# Nanobody substitutions against the methyltransferase UbiE/COQ5

The target is the bacterial ubiquinone/menaquinone biosynthesis methyltransferase UbiE/COQ5.

Target sequence: MDMLSIARQKSNQVTWIEGDMTQFELKQKFNIITIFCDSLNYLSTDKDVKKTFQTVFHHLSDNGVFIFDVHTAYKMNTLFNNQSYIDETDNVFVGWDAIKGKEPLSVYHEMTFFVMQQDRSYQRFDESHYQRTFYEDTYKNFLKQVGFTDIKTFTDFNIEEHNENAHRLFFVVQK

Starting nanobody, numbered sequentially along the chain: EVQLVESGGGVVQPGGSLRLSCVASRITYPPIIMAWYRQTPGNQRDWLATIVITGNTFYADSVKGRFTVSRDNAKNTVYLQMNSLRPEDTALYYCRDFVGDYWGQGTLVTVSS

The two are predicted to dock like this:
């Protein structure tokens, strides 16, 4: 299930909309639209990515800004290339297999959670998620095809740095 | 956890100017979207201005032309330059990290003769 964040700069209002990011229609324009936390990577096809960019473009005001982040190709080819992880928080134990998917730059996340209950027993939950990314230039081409003209990128939250071995790539684009 | 600290508030006569600062600390990266708000007693916080990490800015109609937001990413600091101040600008001024939803404690601006 995709999650879409939309920010509206009016009278202390922030509008958060959950829905299909490839197809939504609102009767207003926004100054800033964001898609964060690799939410865009749940779209598995270039068609759905372009549809999402088109929908965002339609909902941006003149001079509006679209900001999103994606997994880098480097991350998909290293950390998410048939690797297993274990993580534990206060109340949750997680076993996580990141299994290389069939599509280029894709991954299946196979996750097992053990969640502590009030009686200190654990309840097991299993989730499977599929993610795919694209190369930076591929995303830039999609954005240009939609009509965005000012495309800036940076890695790992550093606006002045572009690291080939980074795990997260940010785009800041203007209509 | 991000910590935001505003400064630069004070007492100023009508028509005067003040420059507020908001320093972000305990961060790994500069905040992507920062905003300024103000609040008078008994009222909700009013949005004033927003600045994106790339320098793009947006203003509320009530302050457009009088207030200017800017940022210095190297210092993790956002500024609010307030000109042509009026008594109705008297308020507690807050900065906000919009994405993380963190707020500072505020800095008081009083515009009176």
């Amino acid at each position: 299930m995709d999650m879409l964040s939309i920010a509206r700069q009016k009278s202390n209002q922030v509008t958060w909309i959950e829905g299909d990011m490839t197809q939504f229609e609102l009767k207003q324009k926004f100054n800033i639209i964001t898609i964060f936390c690799d939410s865009l990577n749940y779209l598995s096809t270039d068609k759905d990515v372009k549809k999402t960019f088109q929908t965002v473009f339609h909902h941006l005001s003149d001079n509006g800004v679209f900001i999103f982040d994606v997994h880098t190709a480097y991350k998909m080819n290293t950390l998410f290339n048939n690797q297993s992880y274990i993580d534990e928080t206060d109340n949750v134990f997680v076993g996580w297999d990141a299994i290389k998917g069939k599509e280029p730059l894709s991954v299946y996340h196979e996750m097992t959670f053990f969640v502590m209950q009030q009686d200190r027993s654990y309840q097991r939950f299993d989730e499977s998620h599929y993610q795919r990314t694209f190369y930076e230039d591929t995303y830039k081409n999609f954005l240009k095809q939609v009509g965005f003209t000012d495309i800036k990128t940076f890695t790992d939250f550093n606006i002045e740095e572009h690291n080939e071995n980074a795990h997260r790539l940010f785009f800041v684009v203007q209509k | 956890e991000v910590q935001l600290v505003e400064s630069g508030g004070g007492v100023v006569q009508p028509g005067g100017s003040l420059r507020l600062s908001c320093v972000a600390s305990r961060i790994t990266y500069p905040p992507i979207i920062m905003a300024w708000y103000r609040q008078t007693p008994g009222n909700q916080r009013d949005w004033l201005a927003t600045i994106v990490i790339t320098g793009n800015t947006f203003y509320a109609d009530s302050v457009k032309g009088r207030f200017t937001v800017s940022r210095d990413n190297a210092k993790n600091t956002v500024y609010l330059q307030m000109n042509s101040l009026r008594p109705e600008d008297t308020a507690l001024y807050y900065c906000r990290d919009f994405v993380g939803d963190y707020w500072g404690q505020g800095t008081l601006v009083t515009v009176s003769s």

Every structure and binding outcome here is a computed prediction, not a measurement.

## Y29F/R96K

The binder's Y29, in CDR1, rests on target F157, while its R96, in CDR3, only grazes target V14. The pair of substitutions is predicted to be tolerated without gain, so the starting design stays. F29 lies against target F154 and D156, K96 has no lasting partner, and binder I32 leaves F157. These conservative changes seem merely to trade contacts.

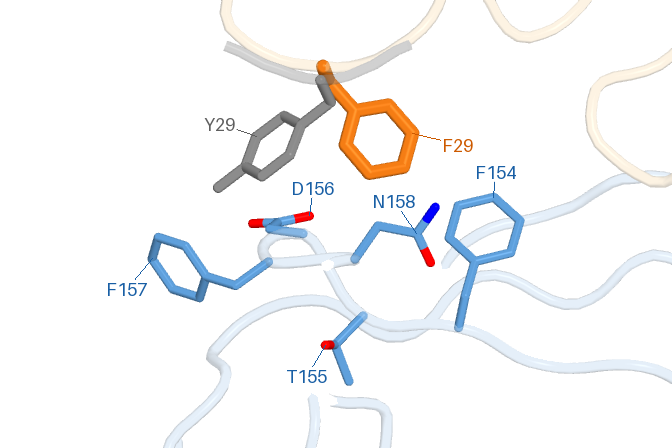
Y29F near target F154, D156 and F157, with the old side chain gray, the new one orange and target residues blue. Throughout, dashed lines are the polar contacts of just the one model drawn; the discussion ignores those that don't recur across predictions.

## T54L

In CDR2, binder T54 touches target K152 and V172. Leucine here is predicted to stabilize the complex, and this mutant becomes the best design so far. L54 keeps both neighbors and adds target I159, which binder N73 now meets too. The longer side chain probably covers more nonpolar surface in this orientation.

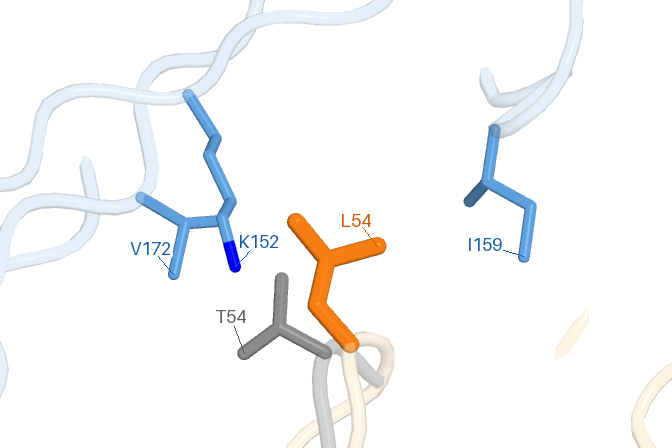
T54L with target K152, I159 and V172.

## V52G

Binder V52, also in CDR2, sits against target I67. Glycine is predicted to destabilize the complex severely and is not kept. The mutant cannot be placed reliably on the target. Removing the side chain may leave a cavity or loosen the loop.

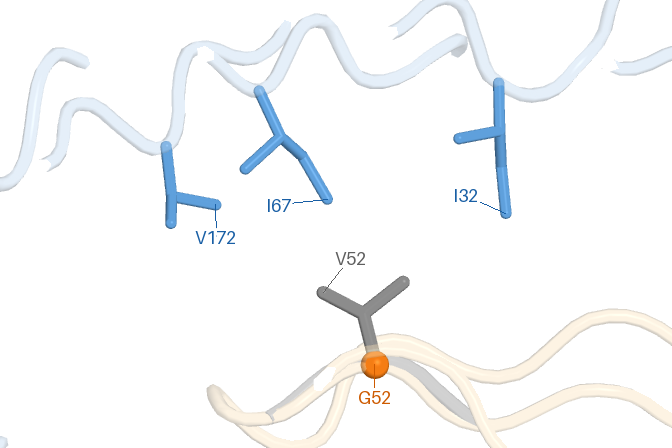
V52G laid onto the earlier design's pose, with target I32, I67 and V172.

## I33L/V99Y

The binder's I33 in CDR1 contacts target I32 and I67, and its V99 in CDR3 contacts target F36. Together the substitutions are expected to help, and both join L54 in the best design so far.

The binder settles into a new position, where L33 adds F36. Y99 lies against target F36, C37, D69 and F170 and hydrogen-bonds to D69 and R168. Binder P30 and I32 gain F154, while binder Y29 and I32 leave F157. Tyrosine plausibly suits this patch because its ring meets aromatic residues and its hydroxyl can reach charged ones, though L33 may share the credit.

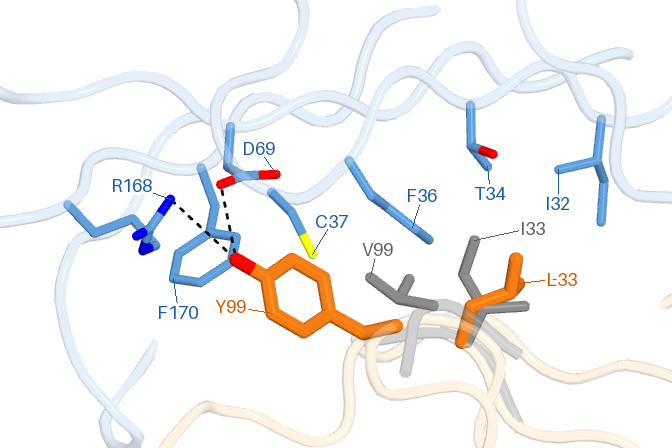
V99Y and I33L with target I32, F36, D69, R168 and F170, the old binder laid onto the new pose.

## I27Y/F58V

Binder I27 in CDR1 touches target F157, and binder F58 in CDR2 covers target N31, I32 and V65. This mutant is expected to hurt binding and is set aside. Y27 finds no stable partner, while V58 keeps the same neighbors with a smaller side chain. The binder moves, and its P30 loses F154 and F170. Either substitution could be responsible.

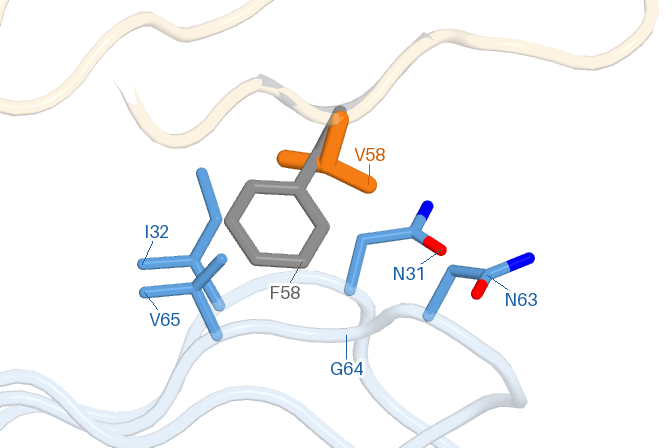
F58V with target N31, I32 and V65, the old binder laid onto the new pose.

## F98H/Y99F

In CDR3, F98 currently touches target I17, and Y99 hydrogen-bonds to target D69 and R168. The combination is predicted to be damaging, so both original residues stay. In a shifted complex, H98 only brushes target Q9 and F36. F99 still contacts F36, D69, R168 and F170 but has no hydroxyl for hydrogen bonding. That loss is a likely cost, although weaker packing at 98 could also matter.

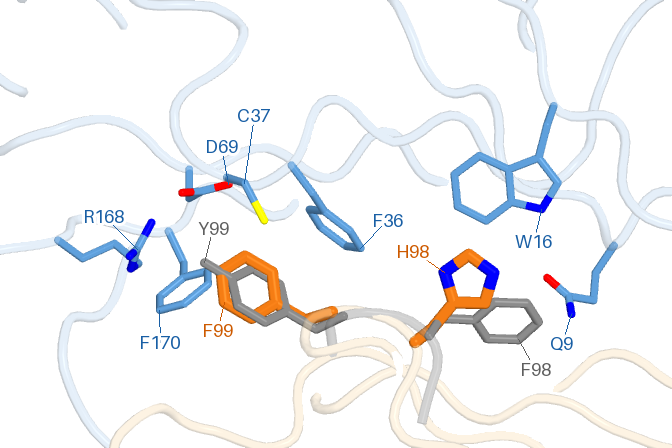
Y99F and F98H with target Q9, F36, D69, R168 and F170.

## L33I/T50K

Binder L33 contacts target I32, F36 and I67, and binder T50 in CDR2 touches target I32. A large destabilization is predicted, and neither substitution is retained. Both new residues keep the same neighbors, but the binder moves and its P30 and I32 lose target F170. The local contacts do not explain so large a drop. One possibility is that a long, charged lysine fits poorly beside the target's isoleucine.

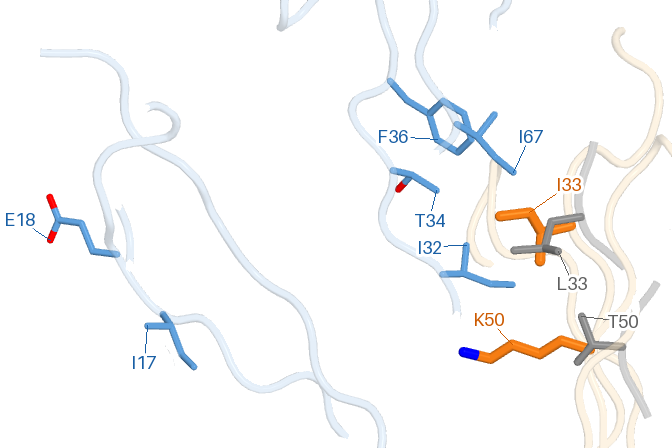
L33I and T50K with target I32, F36 and I67.

## L54T/F58Y

Binder L54 now touches target K152 and V172, while binder F58 lies over target N31, I32 and V65. Restoring threonine and adding a hydroxyl to the ring is predicted to be advantageous. This becomes the best design so far, carrying L33 and Y99 forward.

Y58 keeps N31 and I32 and hydrogen-bonds to the backbone of target N63. The binder readjusts, with T54 against F154 and V172, and its own I32 also reaching V172. The new hydrogen bond is a plausible source of the gain, but is not tested alone. Since leucine at 54 was favored earlier, the preference there may depend on the surrounding residues.

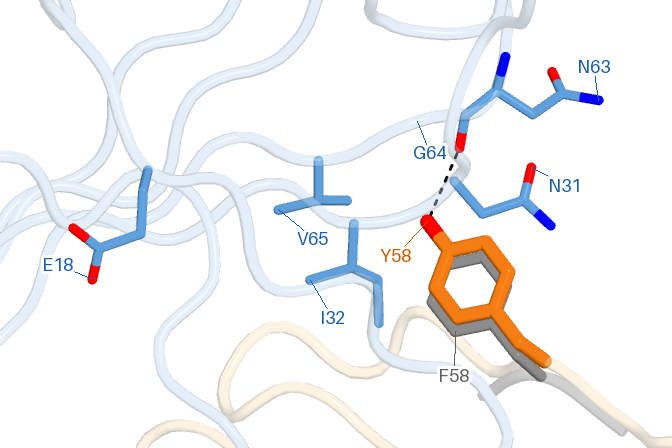
F58Y with target N31, I32, N63 and V65.

## T28F/N56F

Binder T28 in CDR1 forms a backbone-to-backbone hydrogen bond with target F157. Binder N56 in CDR2 touches target V65 and hydrogen-bonds to Q174. Two phenylalanines are expected to hurt greatly and are discarded. F28 only skims D156 and F157, and F56 lies against Q174 without bonding to it. The added bulk apparently cannot make up for the lost hydrogen bonds.

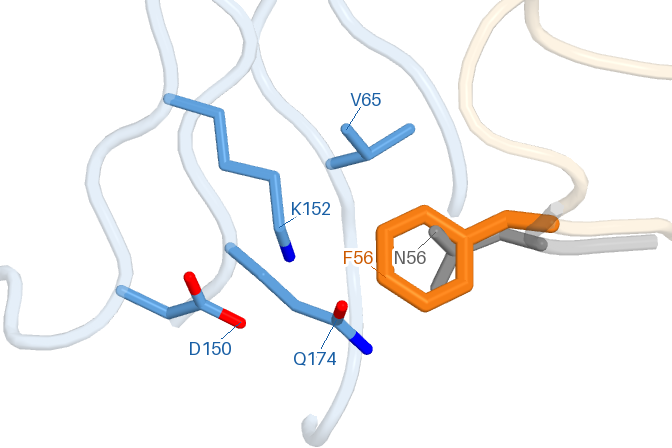
N56F with target V65, K152 and Q174.

## Y99I/D101G

Binder Y99 spans the target patch from F36 to D69 and R168, and binder D101 in CDR3 forms a salt bridge with target K10. This mutant is predicted to destabilize the complex strongly and is dropped. I99 retains only F36 and F170, G101 has no consistent contact, and the binder is displaced. Losing polar anchors at both positions is the likely cause.

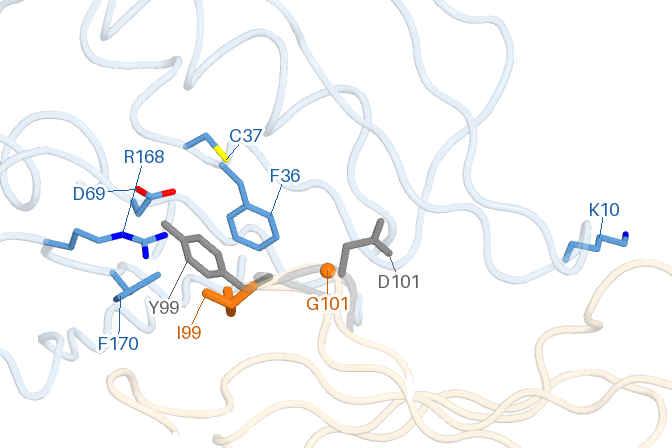
Y99I and D101G with target K10, F36, D69, R168 and F170.

## F98T/Y99V

Binder F98 now rests on target V14, and Y99 bonds to target D69 and R168. Shrinking both is predicted to be highly damaging, leaving the best design so far unchanged. T98 hardly reaches F36, V99 holds only F36 and F170, and binder P30 and I32 lose contacts as the complex rearranges. Short, branched side chains probably cannot span the surface the rings covered.

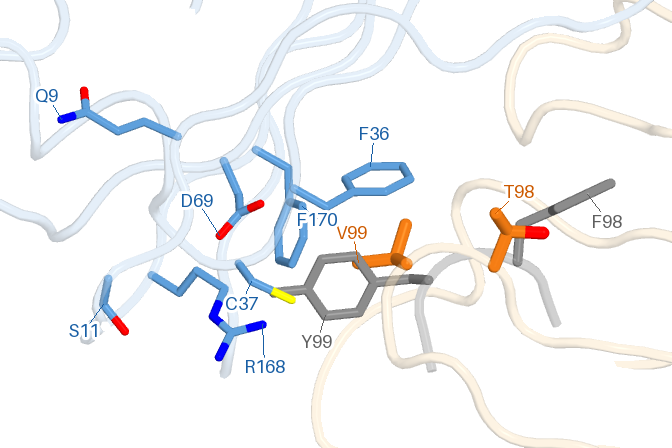
Y99V and F98T with target F36, D69, R168 and F170.

## Y58L/R96Y

Binder Y58 touches target N31 and I32 and bonds to the N63 backbone, while binder R96 now hydrogen-bonds to the backbone of target K10. The substitutions are expected to hurt and are not adopted. L58 keeps only N31, and Y96 lies against V14. A new hydrogen bond from binder Q44 to target Q13 seems too little to replace the bonds to the target's backbone.

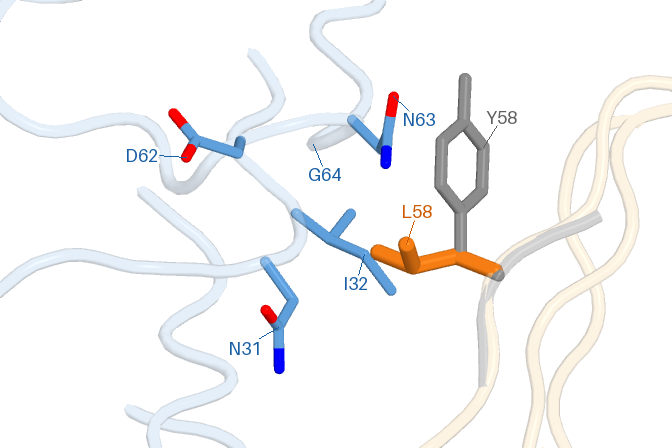
Y58L with target N31, I32 and N63, the old binder laid onto the new pose.

## N56S/Y99I

The binder's N56 hydrogen-bonds to target Q174, and its Y99 to target D69 and R168. The predicted destabilization is severe, and the mutant is passed over. No dependable binding arrangement emerges. Serine may be too short to reach Q174, and isoleucine has no side-chain group for hydrogen bonding, so separate parts of the interface could weaken at once.

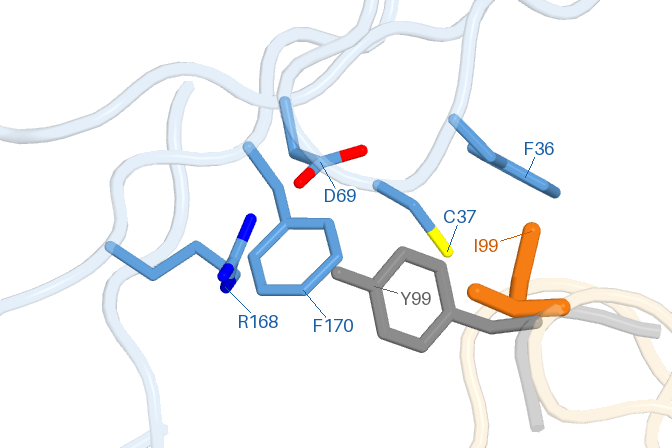
Y99I laid onto the earlier design's pose, with target F36, D69, R168 and F170.

## Y29N/R96K

Binder Y29 now lies against target F170, and binder R96 bonds to the target's K10 backbone. This pair is predicted to be damaging and is not carried forward. N29 makes only glancing contact with F157 and F170, K96 has no regular partner, and the binder repositions. R96K was tolerated alongside Y29F, so losing the ring at 29 may be the cost. However, R96 had no hydrogen bond to lose then.

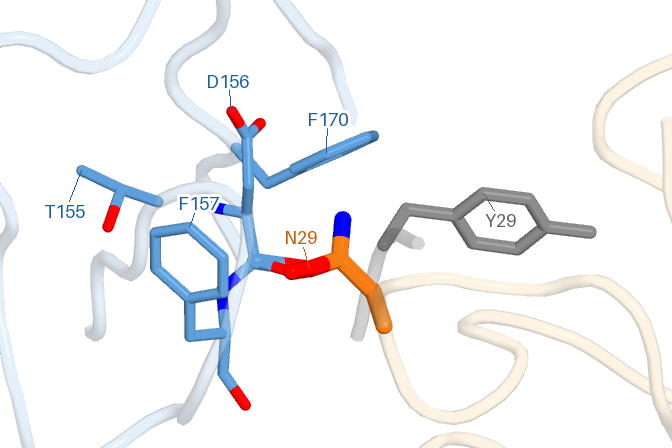
Y29N with target T155, D156, F157 and F170.

## T50L

Binder T50 sits against target I32. Leucine alone is expected to hurt badly, so threonine stays. The mutant yields no trustworthy placement on the target. Together with the mutant containing T50K, this suggests that position 50 has little room for a longer side chain, even a nonpolar one.

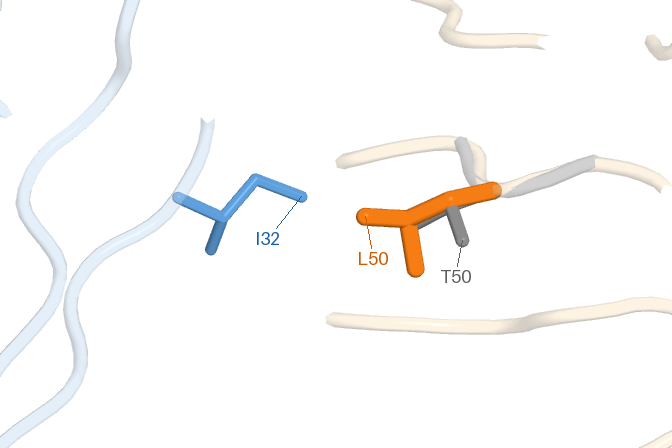
T50L laid onto the earlier design's pose, with target I32.

## V52M/Y58Q

Binder V52 now only lightly touches target V65, I67 and V172, while binder Y58 contacts target N31, I32 and the N63 backbone. The mutant is predicted to destabilize the complex greatly and is left behind. Its position on the target is too uncertain to read contacts from. Glutamine gives up the ring at 58, and methionine may crowd a site where glycine also fared poorly.

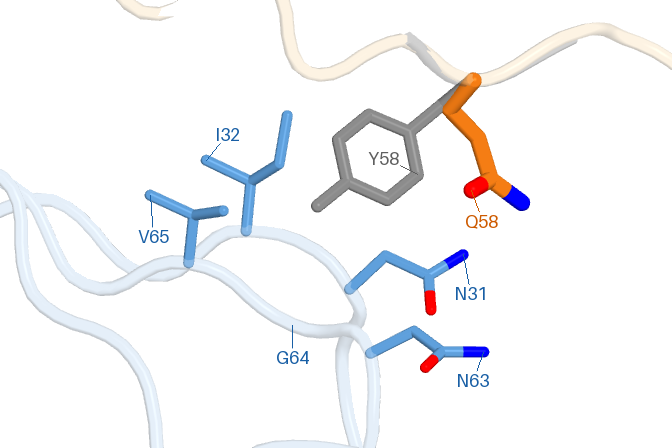
Y58Q laid onto the earlier design's pose, with target N31, I32, N63 and V65.

## I32V/Y99I

The binder's I32, in CDR1, nestles among target F36, I67, F154, F170 and V172, and its Y99 bonds to target D69 and R168. These substitutions are predicted to be very damaging and are rejected. The binder shifts, leaving V32 with only F170 and I99 with F36 and F170. Valine may underfill this hydrophobic site, but every mutant containing Y99I fares poorly, so its own effect is uncertain.

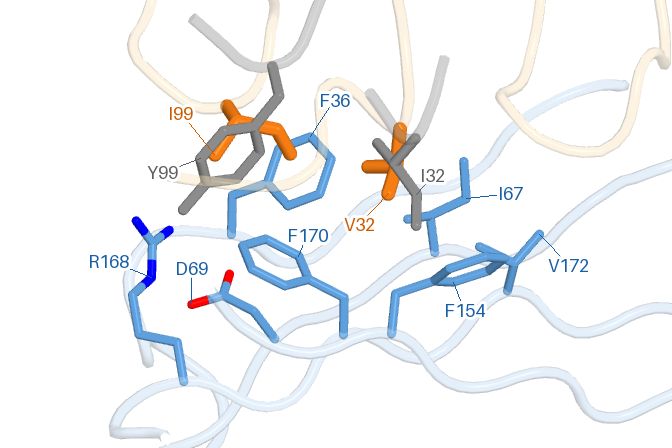
Y99I and I32V with target F36, I67, D69, F154, R168 and F170.

## The final design and what the target favors

The best design overall carries I33L/F58Y/V99Y, with position 54 back at threonine. It is predicted to bind far better than the start, with a confidently modelled interface.

Final sequence: EVQLVESGGGVVQPGGSLRLSCVASRITYPPILMAWYRQTPGNQRDWLATIVITGNTYYADSVKGRFTVSRDNAKNTVYLQMNSLRPEDTALYYCRDFYGDYWGQGTLVTVSS

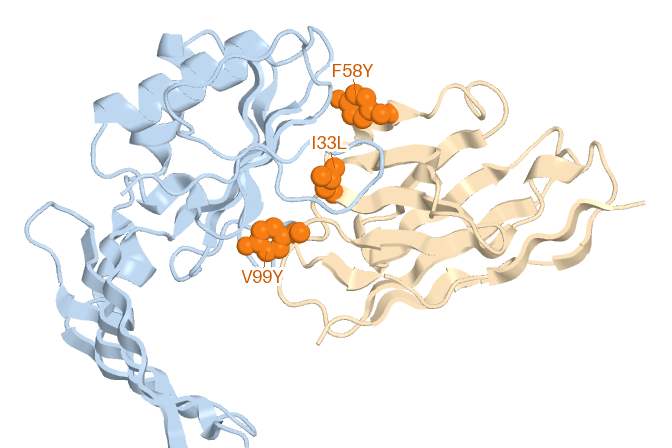
The final complex, with the target pale blue, the binder pale orange and side chains that differ from the start as orange spheres.

The predictions favor nonpolar side chains over the target's hydrophobic strands and neighboring F36. Binder I32 and L33 cover F36 and I67, while Y29, P30 and I32 meet F170. Binder I53 and T54 lie against F154, and position 54 can take threonine or leucine depending on context.

Where nonpolar surface meets polar groups, the predictions favor tyrosine: binder Y99 reaches target D69 and R168, and Y58 reaches the N63 backbone. Other modelled anchors worth preserving are binder N56 with target Q174, R96 and D101 with target K10, F98 with target V14, and the T28 backbone with target F157. The evidence for these positions comes from paired substitutions, so their individual weights remain uncertain.

The clearest changes to avoid are leucine at binder position 50 and glycine at 52, each predicted to be severely damaging alone. The predictions favor keeping a compact threonine and valine there, and they disfavor trading the rings at 58, 98 and 99 for smaller side chains.